# Meeting a thioredoxin at its loop tryptophan

The most distinctive feature of this site is a tryptophan in a loop of the target, right beside a cysteine. The target is a thioredoxin from a Thermoplasmatota archaeon, and the cysteine belongs to the Cys-X-X-Cys motif that thioredoxins use for redox chemistry. The binder is a nanobody, a single antibody domain. No binding here was measured: structures and outcomes alike are computer predictions.

Target sequence (possibly one domain of the protein): MTDEELVTTVTDDDYEDILEDNECVVFDFWATWCSPCIQMDPIIEGLAEEYNDKVKFGKINIENNSEVPSRFSVQSLPSFLFFKDGEIVKKERGALSKEEFEEKLKKNFDL

Starting nanobody: EVQLVESGGGVVQPGGSLRLSCVASRITISGLAMAWYRQTPGNQRDWLATILPDGNTFYADSVKGRFTVSRDNAKNTVYLQMNSLRPEDTALYYCRDFKYGYWGQGTLVTVSS

Folding the sequences together gives this model.
């Protein structure tokens, strides 16, 4: 299974469709020059594998996509936005441990 | 040769402020993503803030709300305004361009009582 199958690349052009098509969505805002963002990759990939049947994980590169971070007022990296039924339910700023992230998944998505 | 030259470092008390400047020569920064990093002894350089060509800014969580990156394209200069400084902000501060990968030589900030 490839990383593209577990964590979807999301853009300004398709993020609304992702939110419409999936009940529970997490957007991971990142950049290539953001070391803490890159350090989160194995945690996000592991959670995407574990919860792939219940939570859609998408990553948004803010270097090439300006609309999504602007619309949701994302100004620090990494940032994780949690959406349920197309609406934001939580915004987390900064790196999280796997345990912290999993706790937030369960709480915000009633898992 | 291309040069990025940082200045404005110094000694300041906790809670104080400093404004760092990064003046570029032989490279025009208006179309470049520019960033600030810092390095403490024995550690790697830590990313702090980036300003994109369109003016959008992004910050590491550790400095969000205290540090502000800005640019003056007419002066070919990037700034880092540092407020509410803490002893853990003591470091050598560098600017960098993200297209060609140049680094400045750094400017030292010391926060001590």
């Amino acid at each position: 299974m490839t990383d593209e199958e577990l964590v979807t690349t999301v853009t300004d052009d398709d993020y609304e469709d992702i939110l419409e098509d999936n009940e529970c969505v997490v957007f991971d805002f990142w950049a290539t020059w953001c070391s803490p963002c890159i350090q989160m990759d194995p945690i996000i990939e592991g959670l995407a594998e574990e919860y792939n049947d219940k939570v859609k994980f998408g990553k948004i590169n803010i270097e090439n996509n300006s609309e999504v971070p602007s619309r949701f007022s994302v100004q620090s990296l990494p940032s994780f936005l949690f959406f349920k039924d197309g609406e934001i339910v939580k915004k987390e700023r900064g790196a999280l441990s796997k345990e912290e992230f999993e706790e937030k998944l369960k709480k915000n998505f009633d898992l | 040769e291309v040069q990025l030259v940082e200045s404005g470092g110094g000694v300041v008390q906790p809670g104080g402020s400093l404004r760092l400047s990064c003046v570029a020569s032989r490279i025009t920064i208006s179309g470049l993503a520019m960033a600030w990093y810092r390095q403490t002894p024995g550690n790697q350089r830590d990313w702090l803030a980036t300003i994109l060509p369109d003016g959008n800014t992004f910050y590491a969580d550790s400095v969000k709300g205290r540090f502000t990156v800005s640019r003056d394209n007419a002066k070919n200069t990037v700034y880092l305004q540092m407020n509410s400084l803490r002893p853990e902000d003591t470091a050598l501060y560098y600017c960098r361009d993200f297209k060609y990968g140049y680094w400045g030589q750094g400017t030292l900030v010391t926060v001590s009582s």

Numbering simply runs along each chain as shown, not by an antibody scheme.

The tryptophan is W33 of the target. In the starting design, four binder residues pack on it: W47 in the framework, T50 and F58 in CDR2, and F98 in CDR3. F58 also reaches the target's I62, P69, Q75 and L77. Next to it, the backbone of the binder's Y59 hydrogen-bonds with the backbone of the target's Q75 and L77. At the edge, the binder's D61 packs on the target's R93 and G94, and its K64 on Q75 and S76.

Each design below changes the incumbent, the best version so far. Pause at each question before reading on.

## Around the target's W33

The first design combines L52W and T57S in CDR2 with F98I in CDR3. L52 lightly touches the target's W33 and I62, T57 grazes Q75, and F98 packs on W33. Does this trio compromise recognition of the target?

Yes, recognition is predicted to be strongly compromised, so the incumbent stays. None of the three new residues settles into a reliable position. The bulk of W52 may be hard to fit, and I98 gives up an aromatic ring facing W33, but the three changes can't be separated.

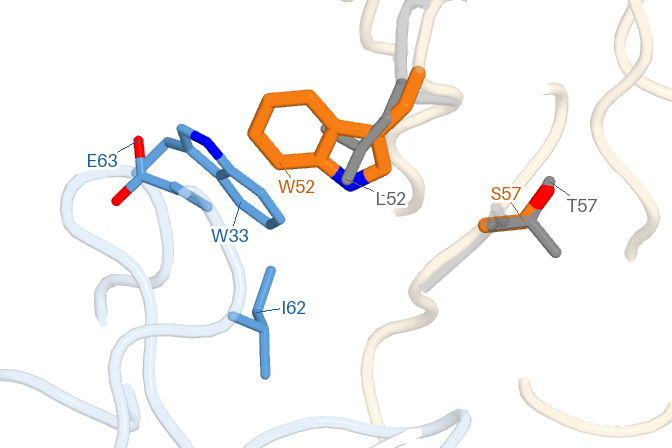
Close-up of L52W and T57S near the target's W33, I62 and E63, with the old side chains gray, the new ones orange and the target's residues blue, the variant laid onto the earlier design's pose. These views use one predicted model apiece and draw its polar contacts as dashes; a bond that most other predictions lack is treated as absent in the text.

Next come F58K, Y59D and F98Y. F58 packs on the target's W33, I62, P69, Q75 and L77; Y59 pairs by backbone with Q75 and L77; F98 packs on W33. Would you keep this variant or drop it?

Drop it; predicted binding suffers badly. No dependable contacts can be read for the new residues. A likely reason is that K58 and D59 bring charge to a largely nonpolar patch, though F98Y changes too.

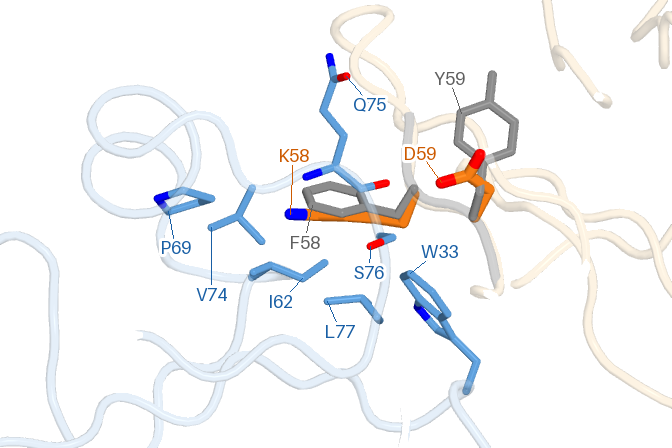
Close-up of F58K and Y59D near the target's W33, I62, P69, V74, Q75, S76 and L77, the variant laid onto the earlier design's pose.

Now take T50F with F98Q. Both old residues, one in CDR2 and one in CDR3, pack on the target's W33. Classify the effect on binding as increased, decreased or unchanged.

Decreased, by a wide margin in the prediction. Neither F50 nor Q98 has a placement worth trusting. Perhaps F50 is too large for its spot, or Q98 misses the aromatic ring it replaces; the pair leaves that open.

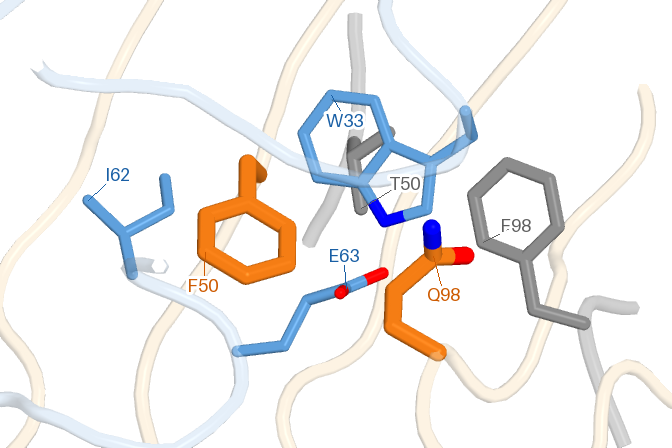
Close-up of T50F and F98Q near the target's W33, I62 and E63.

## CDR2 and the tip of CDR3

The same starting design now takes T57S, F58Y and F98H. T57 only grazes the target's Q75, F58 spreads over W33, I62, P69, Q75 and L77, and F98 packs on W33. Tell me whether this variant gains or loses affinity for the target.

It gains affinity, and the predicted gain is large, so it becomes the incumbent. H98 still packs on the target's W33 and adds a hydrogen bond to it. Y58 keeps I62, P69, Q75 and L77 but leaves W33, while S57 still just grazes Q75. Histidine is aromatic and polar at once, which probably suits W33, yet the gain belongs to all three replacements together.

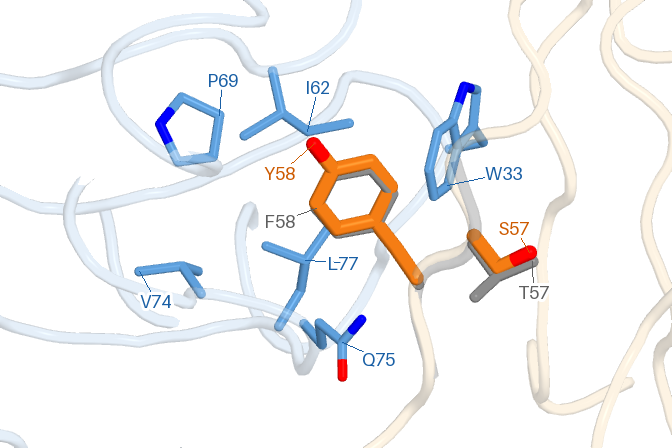
Close-up of F58Y and T57S near the target's W33, I62, P69, V74, Q75 and L77.

Two CDR2 replacements follow, T50E and Y59S. T50 packs on the target's W33, and Y59 makes its backbone hydrogen bonds with Q75 and L77. Is this a gain-of-affinity combination?

No, it is predicted to reduce affinity sharply, and the incumbent holds. Both new residues lack a reliable pose. E50 would put a negative charge against the indole of W33, a plausible cost, while S59 loses an aromatic ring.

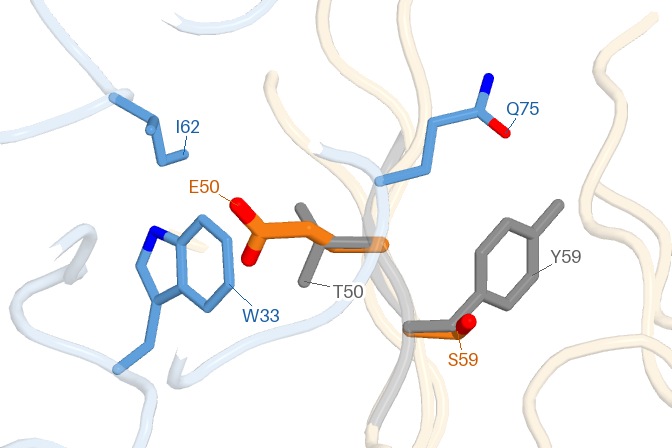
Close-up of T50E and Y59S near the target's W33, I62 and Q75, the variant laid onto the earlier design's pose.

G31R in CDR1 joins T50I in CDR2. G31 has no steady contact with the target; T50 packs on W33. Does the pair compromise recognition?

No, recognition is predicted to improve plainly, and this is the new incumbent. I50 packs on the target's W33 as T50 did, while R31 still touches nothing steadily. Elsewhere, the binder's D61 gains a backbone-to-backbone hydrogen bond with the target's L77, and Y58 stops packing on L77. I50's greasier surface against W33 is the likelier source of the gain, but R31 isn't ruled out.

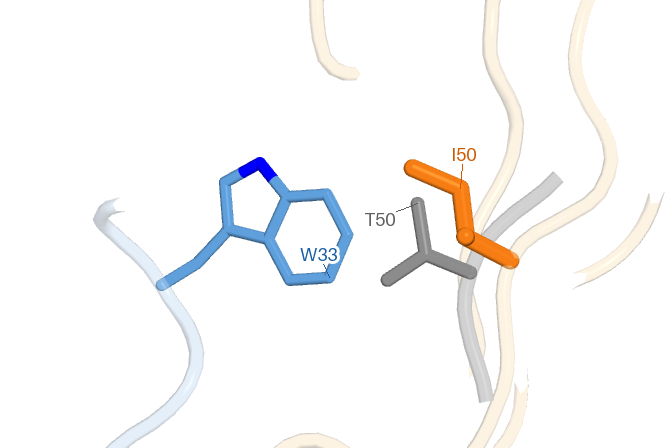
Close-up of T50I near the target's W33.

What if both loops go back to their starting residues, with I50T and H98F? I50 and H98 each pack on the target's W33. Would you keep the variant or drop it?

Drop it; binding is expected to fall a long way. Neither T50 nor F98 is placed with confidence this time. The result fits a preference for isoleucine and histidine around W33, without showing which matters more.

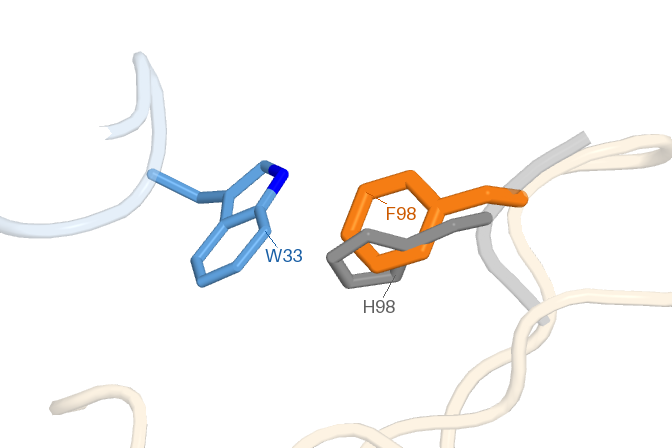
Close-up of H98F near the target's W33, the variant laid onto the earlier design's pose.

## Alongside the target's Q75 and L77

Three neighbors in CDR2 change at once: S57I, Y58L and Y59P. S57 grazes the target's Q75, Y58 packs on I62, P69 and Q75, and Y59 pairs by backbone with Q75 and L77. Classify the effect on binding as increased, decreased or unchanged.

Decreased, again by a large predicted margin. The new trio has no well-defined arrangement. Proline has no backbone N–H, so P59 is a poor candidate for backbone pairing, and L58 also drops an aromatic ring.

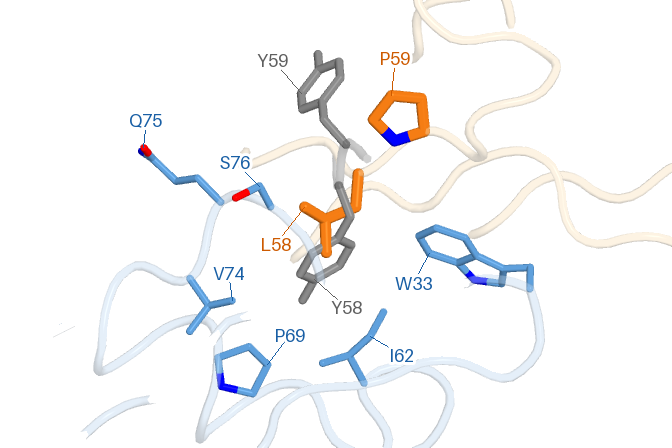
Close-up of Y58L and Y59P near the target's W33, I62, P69, V74, Q75 and S76.

Consider I50R with Y59A. I50 packs on the target's W33, and Y59 holds the backbone bonds with Q75 and L77. Does the variant gain or lose affinity?

It loses affinity, heavily, according to the prediction. No firm position emerges for R50 or A59. R50 swaps a compact greasy side chain for a long charged one, and A59 removes most of a side chain; either could contribute.

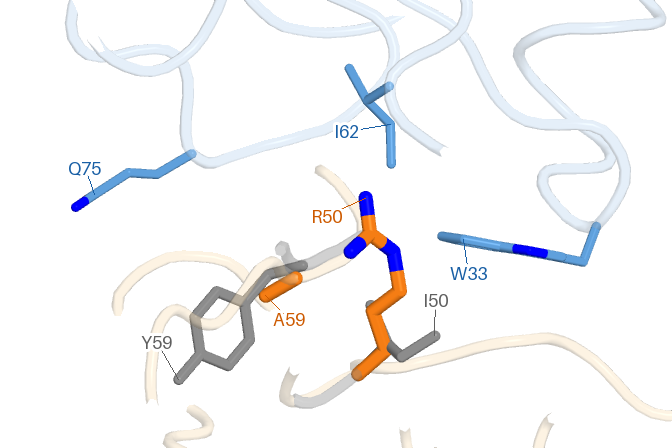
Close-up of I50R and Y59A near the target's W33, I62 and Q75, the variant laid onto the earlier design's pose.

Y58F now meets H98F. Y58 packs on the target's I62, P69 and Q75, and H98 packs on W33. Is this a gain-of-affinity pair?

No, it is modelled as a large loss. The new contacts can't be read with confidence. Both replacements keep a ring and remove polarity, so lost polar character is a reasonable suspect.

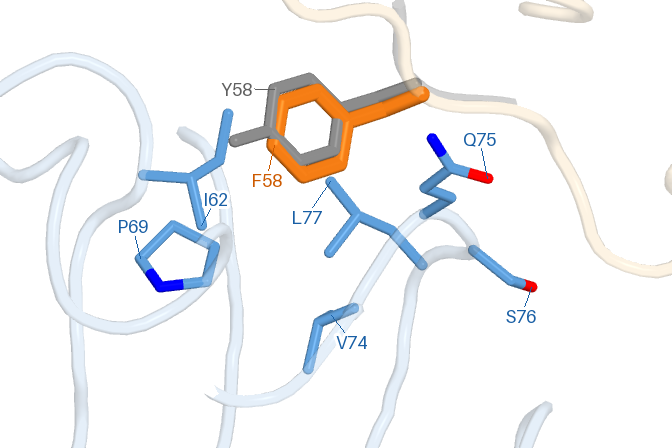
Close-up of Y58F near the target's I62, P69, V74, Q75, S76 and L77.

## The outer rim of CDR2

T28P in CDR1 comes with L52M in CDR2. In the incumbent, neither T28 nor L52 touches the target steadily. Does this compromise recognition?

No, recognition is predicted to improve plainly, and the incumbent changes again. M52 now lightly touches the target's I62 and E63; P28 stays clear of the target. Methionine's long, flexible side chain may help it reach that edge, though the contact is slight and P28 could also contribute.

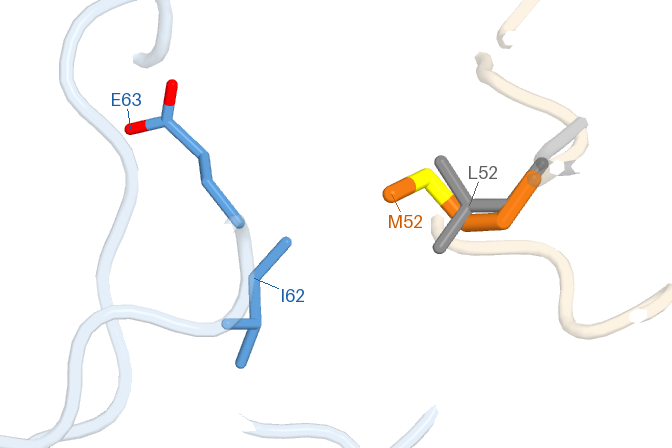
Close-up of L52M near the target's I62 and E63.

N56S and S57Q sit side by side. N56 grazes the target's S66 and S70, and S57 grazes Q75. Keep the variant or drop it?

Either way; predicted binding hardly shifts, and the incumbent stays. S56 lets go of both serines, while Q57 still grazes Q75. Contacts this light probably carry little weight.

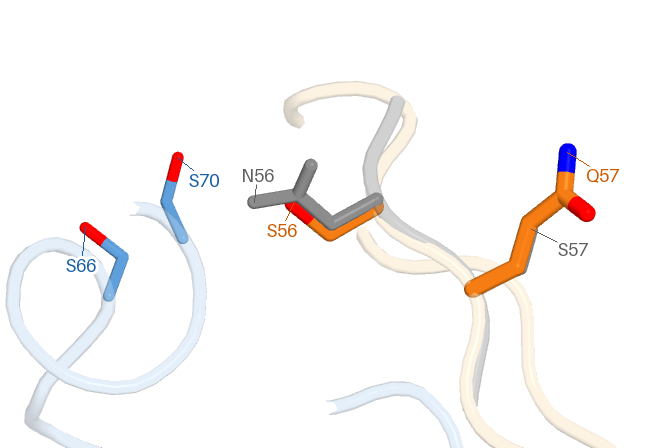
Close-up of N56S and S57Q near the target's S66 and S70.

Y58G and Y59Q remove two neighboring rings. Y58 packs on the target's I62, P69 and Q75, and Y59 pairs by backbone with Q75 and L77. Classify the effect as increased, decreased or unchanged.

Decreased, and predicted to be so by a lot. Neither replacement has a dependable pose. G58 has no side chain to cover the patch, a likely part of the loss.

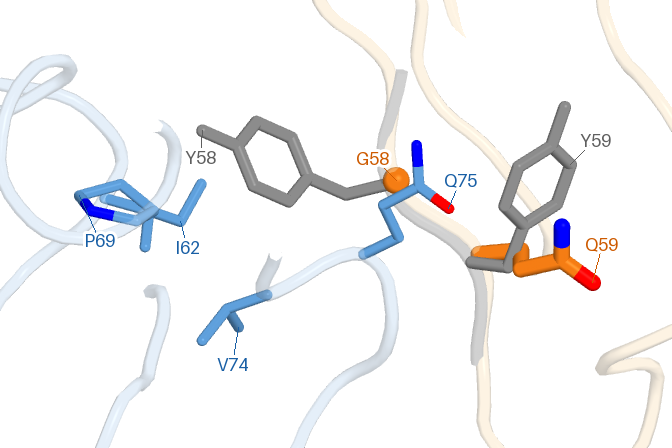
Close-up of Y58G and Y59Q near the target's I62, P69, V74 and Q75, the variant laid onto the earlier design's pose.

Y58G returns, this time with D54F. D54 grazes the target's S66; Y58 packs as before on I62, P69 and Q75. Does this variant gain or lose affinity?

It loses affinity, with another large predicted drop. F54 and G58 are both left without a clear placement. The missing side chain at 58 is again a fair suspect, but F54's part is unknown.

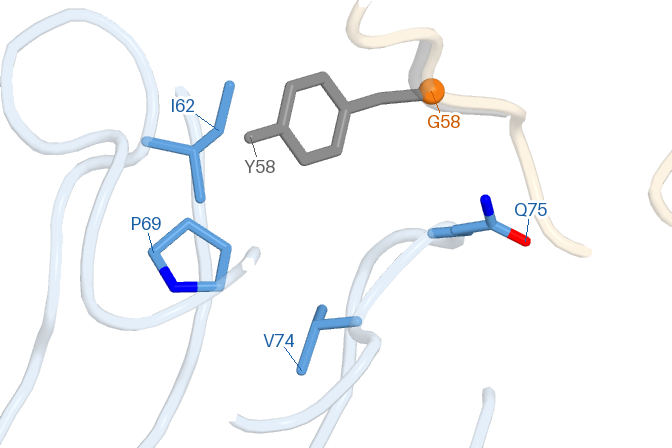
Close-up of Y58G near the target's I62, P69, V74 and Q75, the variant laid onto the earlier design's pose.

I50F and Y58F put two phenylalanines in CDR2. I50 packs on the target's W33, and Y58 on I62, P69 and Q75. Is this a gain-of-affinity pair?

No, affinity is predicted to drop far. Yet F50 packs on W33 and adds I62, and F58 keeps all three of Y58's partners. These contacts don't explain the loss.

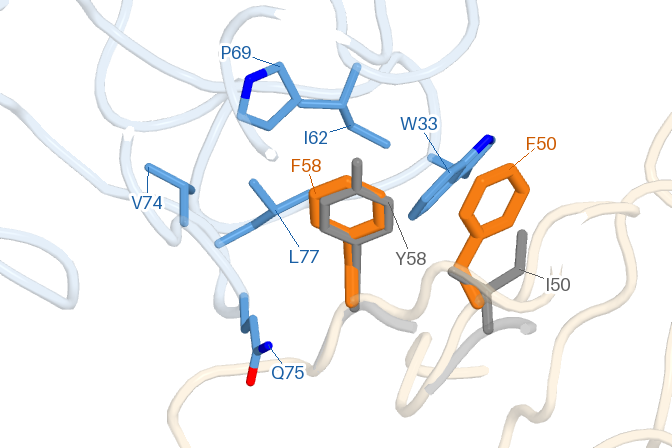
Close-up of Y58F and I50F near the target's W33, I62, P69, V74, Q75 and L77.

Y58F appears once more, beside N56H. N56 grazes the target's S66 and S70, and Y58 packs on I62, P69 and Q75. Is recognition compromised?

Yes, plainly though not drastically, by the prediction. F58 again keeps its three partners, and H56 grazes only S70. The missing tyrosine hydroxyl may matter, but the contacts show no bond that it made.

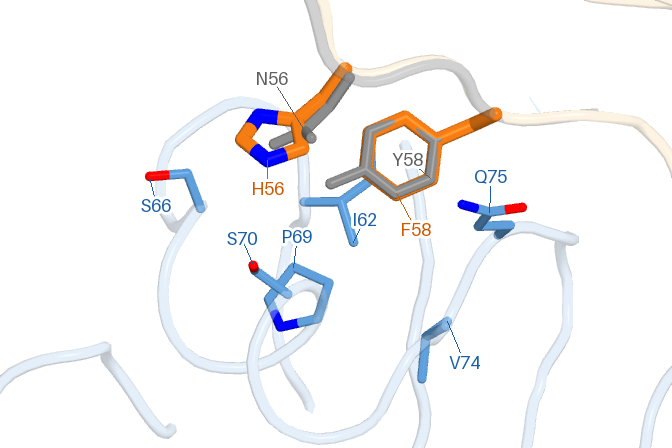
Close-up of Y58F and N56H near the target's I62, S66, P69, S70, V74 and Q75.

Last, D54N and Y59F. D54 grazes the target's S66, and Y59 pairs by backbone with Q75 and L77. Would you keep the variant or drop it?

Either way; binding is expected to stay about the same, so the incumbent stands. N54 still grazes S66, and F59 keeps both backbone partners. The hydroxyl of Y59 is apparently dispensable, as is the charge of D54.

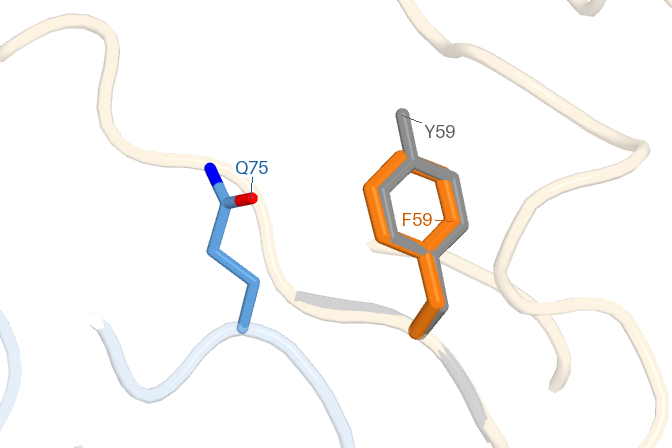
Close-up of Y59F near the target's Q75.

## The finished nanobody

The overall best is the design that brought in T28P and L52M. It also carries G31R, T50I, T57S, F58Y and F98H, and is predicted to bind far better than the start.

Final nanobody: EVQLVESGGGVVQPGGSLRLSCVASRIPISRLAMAWYRQTPGNQRDWLAIIMPDGNSYYADSVKGRFTVSRDNAKNTVYLQMNSLRPEDTALYYCRDHKYGYWGQGTLVTVSS

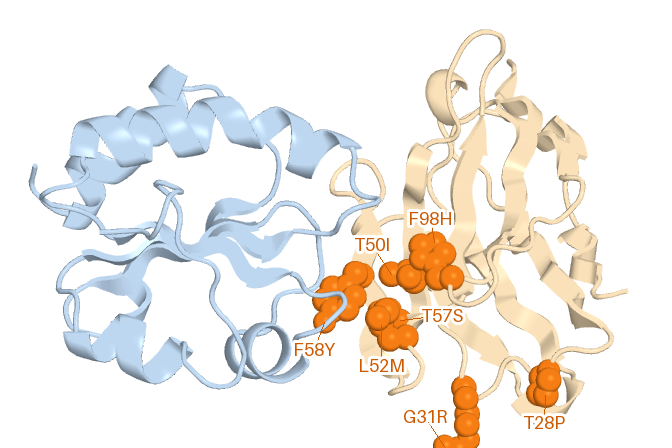
The whole final complex, with the target pale blue, the binder pale orange, and the side chains that differ from the start shown as orange spheres.

## What this thioredoxin wants from a binder

The predictions favor a binder that surrounds the target's W33. At position 50 they favor isoleucine, a compact greasy side chain; designs with phenylalanine, glutamate or arginine there all fare much worse. At 98 they favor histidine, which packs on W33 and hydrogen-bonds to it; every design with another residue there ranks lower. W47 packs on W33 too, but is never varied.

At 58, tyrosine is favored over the patch formed by the target's I62, P69 and Q75. Lysine, leucine and glycine appear only in designs that lose heavily, and phenylalanine loses each time it replaces tyrosine, even where its contacts survive. At 59, the backbone pairs with the target's Q75 and L77, and an aromatic side chain seems wise: phenylalanine is tolerated, while designs with aspartate, serine, proline, alanine or glutamine fail in prediction.

The rim is more forgiving. Small polar changes at 54, 56 and 57 cost little, and methionine at 52 accompanies a gain where tryptophan accompanies a loss. One spot to watch is the binder's K64, which sits near the target's R93, a like charge.

Almost every lesson here keeps a doubt, because replacements always came in groups. Testing them singly would be the natural next step.